Engineer: The target is a HicA family addiction module toxin: MKLPRDLSGRQAVQGLCRDWGYRVVHQQGSHIILQTEEPKHQRLAVPDHTVLRIGTLSSILRAVSQHKGVDRDALLKTFR

The starting binder is a nanobody: DVQLVESGGGLVQPGGSLRLSCAASGRTFSLKSMGWFRQAPGKEREFIGAIGLKRDIPYYALSEKGRFTISRDNSKNTLYLQMNSLRPEDTAVYYCAASKGVVLRRPSEVDYWGQGTLVTVSS

Modelled complex:
């Protein structure tokens, strides 16, 4: 499944919070800081850009996939 | 306060298919994910896959090779496991699992277990 080329930082945040148990804890400069307690504590920074660069999105999804133990295809379905 | 009841297990020949069902009842509004595990004799419970109940996004163990499909009937709180191309090593007790957490992948994350249904794959 291909990475979206038009996904905003806020859209990524919304999807991760909705589907994968993250919540926004604050914004640090141009980055929105997400946190989850499941399965363990993790903080994740998402750039508040109108379009996320593919490399940045890929890195965010890898961090989520490794922490949550879920495949990247399931994560990509969040943004459809 | 949540009860999970599996059905559809039985004896099947290698190469065959089987569809397992899990009916959830009770205080199901608290559930955020459901999934399937299995336990072969002498082995630990093994994660097969799960589904998030809000948007029905299924996900599978990395070792799963695409023979199994998880789906759900939203209107009836029923979870399905479609198993194709079954092999003798798929012989196990299959457990339905449910969680109040959004992600379900490890046994420690399961809040409610079914009693299991036996699947035997043998000639």
């Amino acid at each position: 499944m291909k990475l979206p080329r038009d996904l905003s930082g806020r859209q990524a945040v919304q999807g991760l919070c909705r589907d994968w148990g993250y919540r926004v804890v604050h914004q640090q400069g141009s980055h929105i800081i997400l946190q989850t307690e499941e399965p363990k504590h993790q903080r994740l920074a998402v750039p508040d850009h109108t379009v996320l660069r593919i490399g940045t999105l890929s890195s965010i999804l890898r961090a989520v996939s490794q922490h949550k133990g879920v495949d990247r295809d399931a994560l990509l379905k969040t943004f459809r | 306060d949540v009860q999970l009841v599996e059905s559809g297990g039985g004896l099947v020949q290698p190469g065959g298919s089987l569809r397992l069902s899990c009916a959830a009842s009770g205080r199901t509004f608290s559930l955020k994910s459901m999934g399937w595990f299995r336990q072969a004799p002498g082995k630990e419970r093994e994660f097969i896959g799960a589904i998030g109940l809000k948007r029905d996004i299924p996900y599978y163990a990395l070792s799963e090779k695409g023979r199994f499909t998880i789906s759900r009937d939203n209107s009836k709180n029923t979870l399905y496991l479609q198993m194709n191309s079954l092999r003798p090593e798929d012989t196990a007790v299959y457990y339905c699992a449910a969680s109040k957490g959004v992600v379900l992948r490890r046994p420690s994350e399961v809040d409610y277990w079914g009693q299991g249904t036996l699947v035997t794959v043998s000639s």

Where do they meet?

Analyst: Numbering sequentially along each chain, the binder's CDR2 lies against target Arg18 to Trp20, Val70, and the stretch from Ala74 to Arg80. CDR3 covers target Trp20, Gly21, Lys68 and Gly69. All structures and binding effects here are computed, not measured, and may be mistaken.

Engineer: Call the best design so far the template. Is Arg105→Asn predicted to improve on it?

Analyst: No, it is a large step backward. Arg105, in CDR3, rests on target Gly69 and hydrogen-bonds to its backbone. The variant has no reliable pose, so I can only infer that the shorter asparagine fails to replace that anchor.

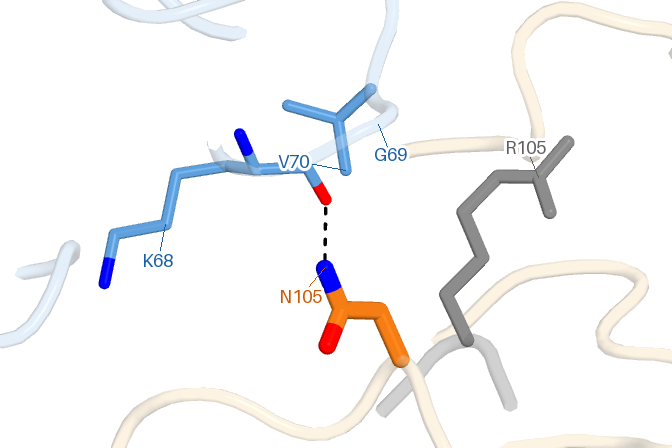
Arg105→Asn near target Lys68, Gly69 and Val70, with the old side chain gray, the new one orange and target residues blue. Throughout, dashed lines are the polar contacts of just the one model drawn; only those that persist from model to model count as bonds in the text.

Engineer: What is the impact of Arg55→Asp with Pro58→Gln in CDR2?

Analyst: Predicted binding strength falls sharply. Arg55 forms a salt bridge with target Asp19 and hydrogen bonds to the backbone of target Thr78 and Arg80, while Pro58 only grazes the surface. No dependable pose emerges. Aspartate could repel Asp19, but either substitution may be responsible.

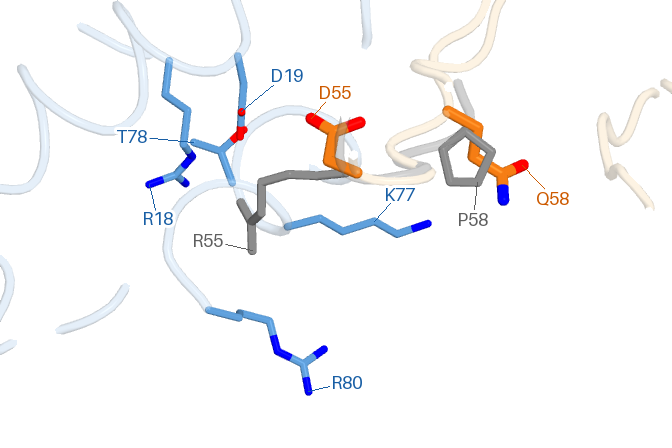
Arg55→Asp and Pro58→Gln, with target Arg18, Asp19, Lys77, Thr78 and Arg80.

Engineer: Should I expect Gly101→Arg with Arg106→Asn in CDR3 to boost binding?

Analyst: Yes, a boost is predicted, and both enter the template. Gly101 hardly reaches target Glu38, whereas arginine forms a salt bridge with it. Position 106 brushes target Pro39 either way, and framework Tyr60 gains a backbone-to-backbone hydrogen bond with target Asp71. Neither substitution can take the credit alone.

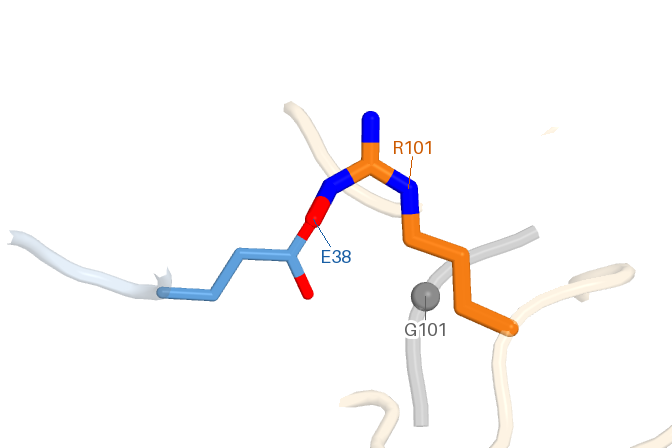
Gly101→Arg beside target Glu38.

Engineer: Is Glu109→Gln, also in CDR3, predicted to be an improvement?

Analyst: Yes, and it is carried forward. Glu109 sits close to the similarly negative target Glu38, while glutamine makes only glancing contact. Removing the charge at nearly the same size probably relieves repulsion.

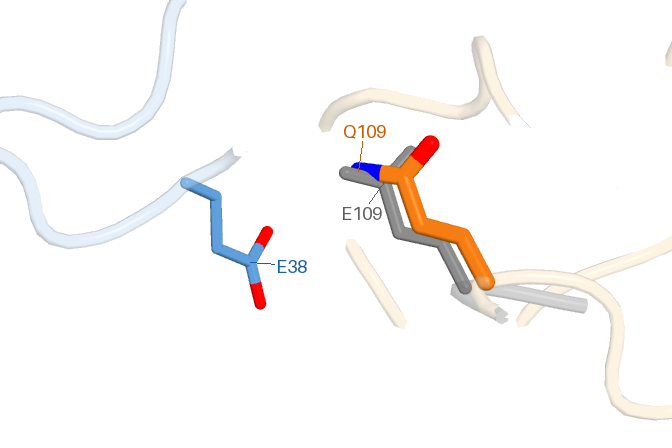
Glu109→Gln beside target Glu38.

Engineer: How do Gly52→Leu, Asp56→Gly and Val103→Gly together affect binding?

Analyst: Predicted binding strength increases, making this the template. In CDR2, Leu52 reaches target Asp19 where glycine had no stable contact, and position 56 stays free. In CDR3, Gly103 gives up valine's packing against target Trp20.

Binder Ile57 and Arg105 gain contact with target Thr78 and Val70 respectively, while Arg55 loses its packing on target Arg18 and its bond to Thr78. The loops may fit better overall, but the individual contributions are unresolved.

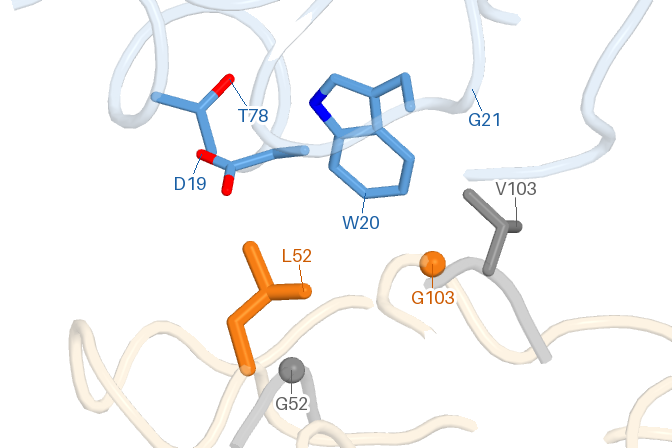
Val103→Gly and Gly52→Leu, with target Asp19, Trp20, Gly21 and Thr78.

Engineer: Should I expect a boost from Val102→Pro?

Analyst: Yes, one is predicted, and the proline stays. Both residues lie against target Asp19, so the contacts don't explain the gain. Proline restricts the backbone and may steady CDR3 in a useful shape.

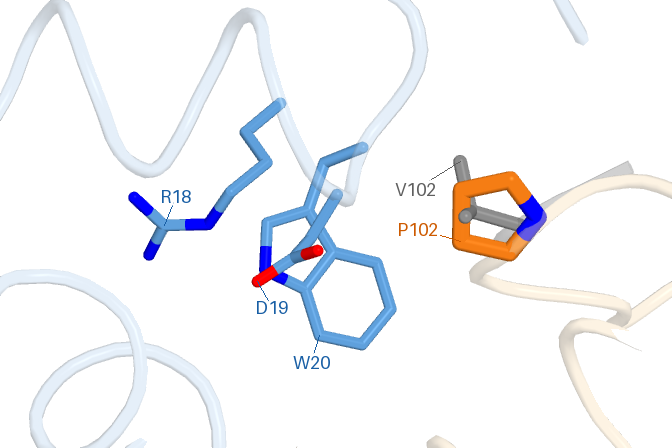
Val102→Pro near target Arg18, Asp19 and Trp20.

Engineer: Is Tyr59→Ile with Arg105→Thr predicted to beat this template?

Analyst: No, it is far worse. In CDR2, Ile59 keeps tyrosine's contacts with target Trp20 and Val70 and adds Ala74. Thr105 still touches Val70 but lacks arginine's bond to the target Gly69 backbone. New hydrogen bonds, from binder Leu62 to Gly69 and binder Ser108 to target Glu38, apparently cannot compensate.

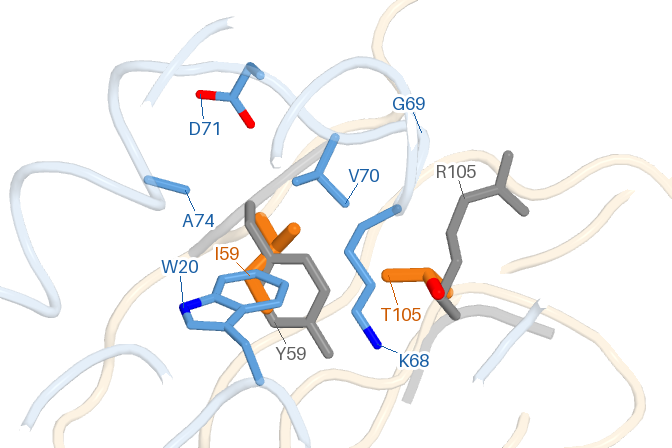
Tyr59→Ile and Arg105→Thr, with target Trp20, Gly69, Val70 and Ala74.

Engineer: What does Arg55→Gln do to binding?

Analyst: Predicted strength decreases. In this template, Arg55 hydrogen-bonds to the backbone of target Lys77 and Arg80. Glutamine instead bonds to target Asp19 and leans on Thr78. The pose shifts, giving binder Lys54 a salt bridge with Asp19 but taking Tyr59 off target Trp20. Arginine's reach seems worth its proximity to the positive target Arg18.

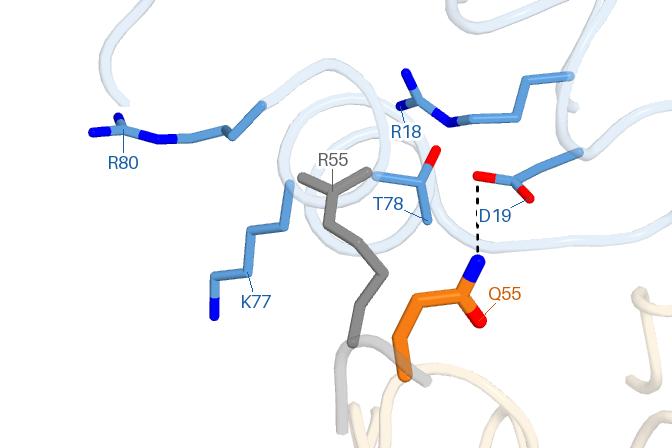
Arg55→Gln among target Arg18, Asp19, Lys77, Thr78 and Arg80.

Engineer: Should Tyr59→Phe boost binding?

Analyst: No, expect a decline. The ring still meets target Trp20 and Val70, but binder Arg105 loses its bond to target Gly69 and lies against the like-charged Lys68. The tyrosine hydroxyl may help indirectly, since it has no evident hydrogen bond to the target.

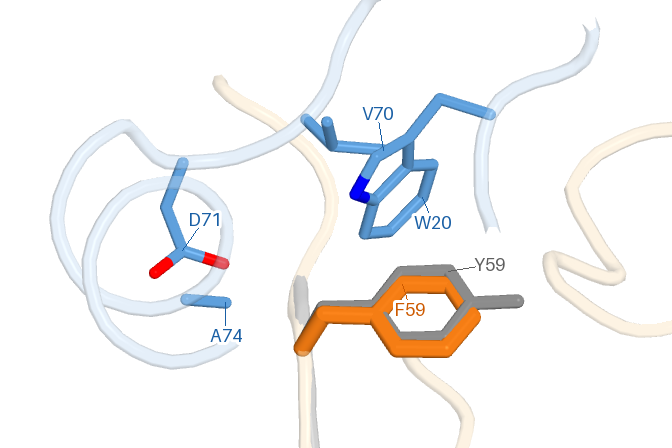
Tyr59→Phe with target Trp20, Val70, Asp71 and Ala74.

Engineer: Is a round of Pro102→Asp, Gly103→Arg and Arg105→Asn predicted to be an improvement?

Analyst: No, it is a major setback. Asp102 loses proline's packing on target Asp19. Arg103 adds contact with target Trp20, Gly21 and Glu38 but brings positive charge near Lys68. Asn105 bonds to the target backbone at Lys68 instead of Gly69, and binder Arg55 loses its backbone bonds. Any of these could contribute.

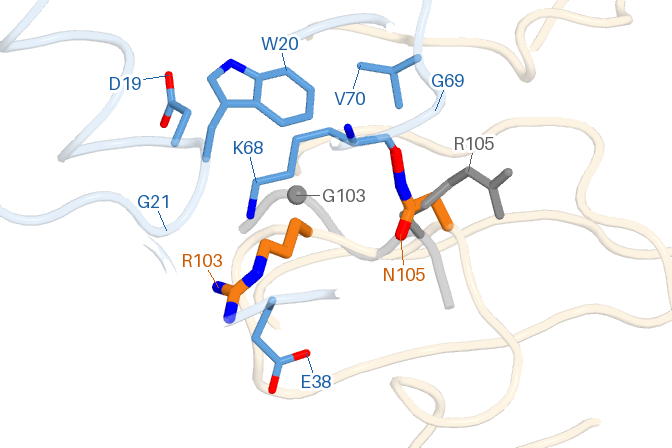
Gly103→Arg and Arg105→Asn, with target Trp20, Glu38, Lys68 and Gly69.

Engineer: What is the effect of Leu52→Tyr, Arg55→Leu and Pro102→Asn?

Analyst: Predicted binding weakens greatly, and the variant cannot be placed with confidence. Leu52 and Pro102 both rest on target Asp19 in the template, and a leucine side chain cannot make Arg55's hydrogen bonds. That loss is a plausible cause, though this round doesn't isolate it.

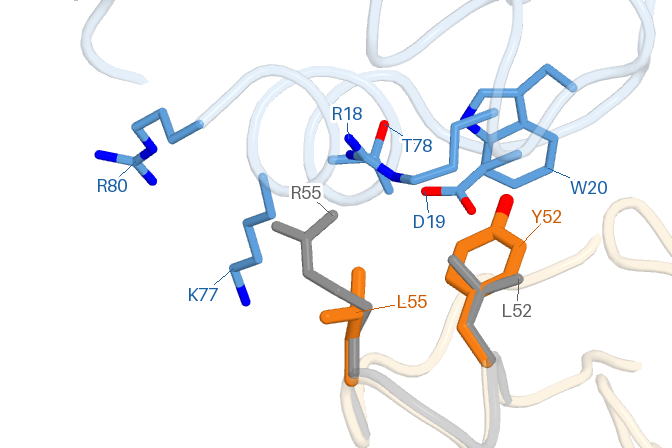
Arg55→Leu and Leu52→Tyr laid onto the template's pose, near target Asp19, Trp20, Lys77 and Arg80.

Engineer: Should I expect a gain from Tyr59→Trp with Asn106→Phe?

Analyst: No, expect a steep decline. Trp59 retains target Trp20 and Val70 and adds Ala74, while Phe106 loses a faint contact with target Pro39. In the framework, Tyr60 loses its hydrogen bonds to target Asp71, and Leu62 leaves Val70. The larger ring may push the framework away, though Phe106 could share the blame.

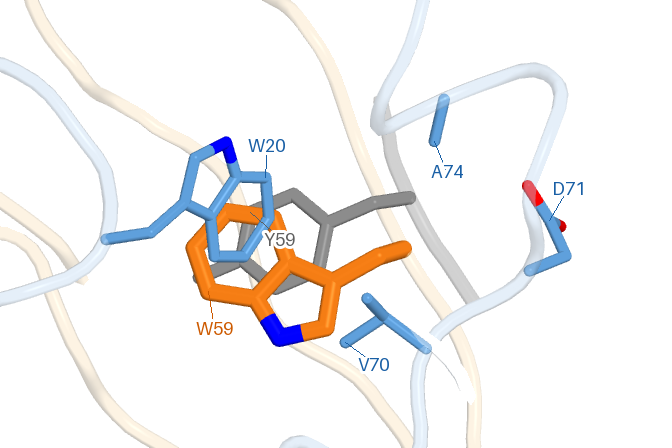
Tyr59→Trp with target Trp20, Val70, Asp71 and Ala74.

Engineer: Is Arg55→Thr with Tyr59→Gly predicted to improve on the template?

Analyst: No, it falls far behind, with no trustworthy pose. Threonine is probably too short to reach the target backbone at Lys77 and Arg80, and glycine has no side chain to cover target Trp20 and Val70.

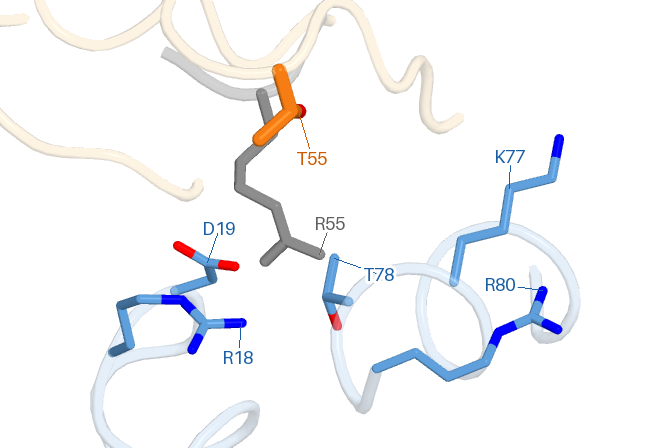
Arg55→Thr laid onto the template's pose, near target Arg18, Asp19, Lys77, Thr78 and Arg80.

Engineer: How does Arg101→Ile affect binding?

Analyst: Predicted strength is about the same, so the template keeps arginine. By now Arg101 has no persistent target contact, and isoleucine makes none either. The earlier salt bridge to target Glu38 appears dispensable in this design.

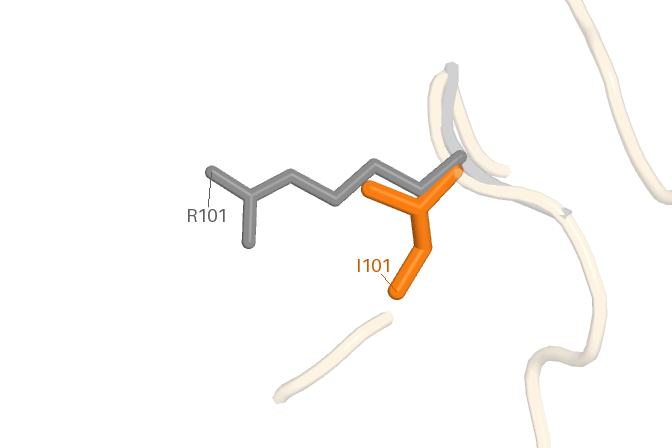
Arg101→Ile, with no target residue close enough to draw.

Engineer: Should Gly103→Arg alone boost binding?

Analyst: No, expect a large drop. Glycine skims target Asp19 and Trp20, whereas arginine presses on both and forms a salt bridge with Glu38, close to the target's positive Lys68. Binder Arg101 also bridges to Glu38. However, binder Arg55 loses its bond to Lys77, Pro102 leaves Asp19, and Arg105 leaves Val70 on the target. The added bulk and charge seem to displace more useful contacts.

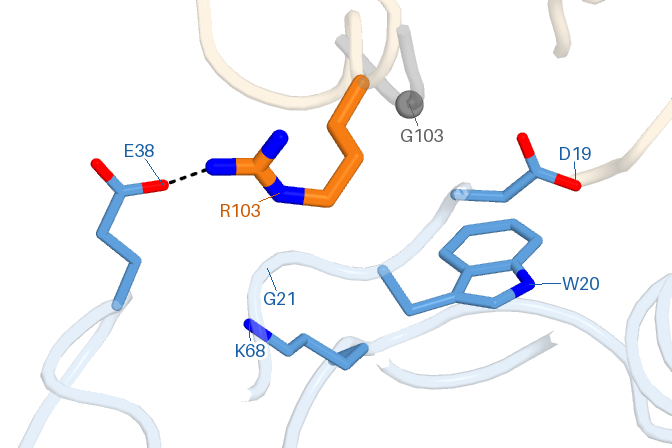
Gly103→Arg among target Asp19, Trp20, Gly21, Glu38 and Lys68.

Engineer: Is Tyr59→Gln predicted to be an improvement?

Analyst: No, it is a long step backward. Glutamine keeps target Val70 and bonds to the Asp71 backbone, but gives up Trp20. Binder Arg55 loses its bonds to the target backbone, as does Tyr60. A flexible polar side chain appears to be a poor substitute for the ring on this hydrophobic patch.

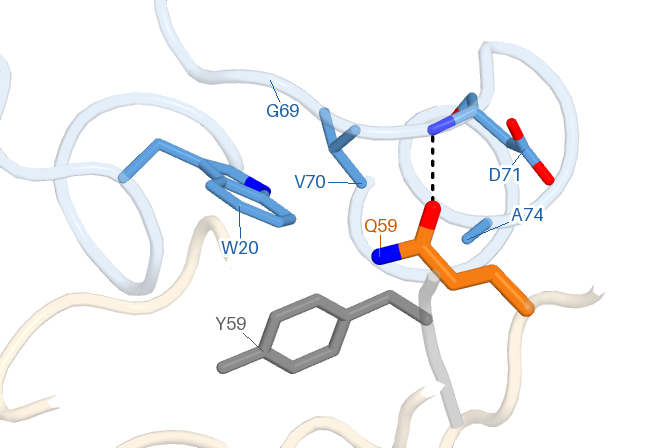
Tyr59→Gln with target Trp20, Gly69, Val70, Asp71 and Ala74.

Engineer: Which design is best overall?

Analyst: The template carrying Gly52→Leu, Asp56→Gly, Gly101→Arg, Val102→Pro, Val103→Gly, Arg106→Asn and Glu109→Gln. It is predicted to be far better than the start, with a confidently modelled interface: DVQLVESGGGLVQPGGSLRLSCAASGRTFSLKSMGWFRQAPGKEREFIGAILLKRGIPYYALSEKGRFTISRDNSKNTLYLQMNSLRPEDTAVYYCAASKRPGLRNPSQVDYWGQGTLVTVSS

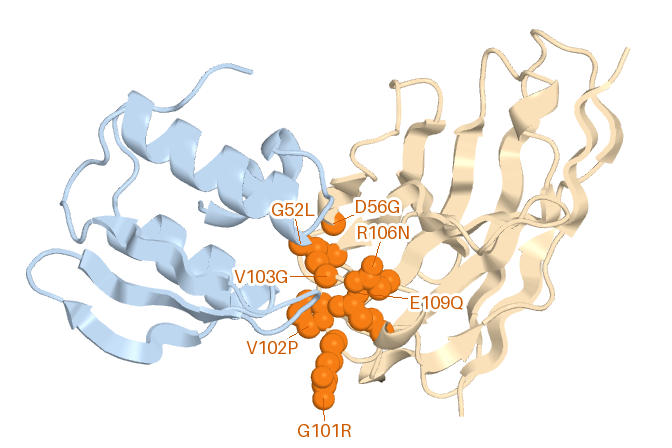
The final complex, with the target pale blue, the binder pale orange and side chains that differ from the start as orange spheres.

Engineer: So what does this target want from a binder?

Analyst: The predictions favor tyrosine at binder position 59, covering target Trp20 and Val70, where even phenylalanine falls short. They favor arginine at 55 and 105, apparently as long hydrogen-bond donors to the target backbone, the first at Lys77 and Arg80 and the second at Gly69. In support, binder Ile57 lies along target Ala74, Lys77 and Thr78, the framework Tyr60 backbone pairs with target Asp71, and framework Leu62 covers target Gly69 and Val70.

The favored design also sets Leu52 and Pro102 against target Asp19, keeps position 103 small, and puts neutral glutamine at 109. The predictions argue against negative charge near target Glu38, arginine at binder position 103, and shorter side chains at 55 or 105. Above all, they disfavor new contacts, even salt bridges, that come at the cost of the ring's packing or those backbone hydrogen bonds.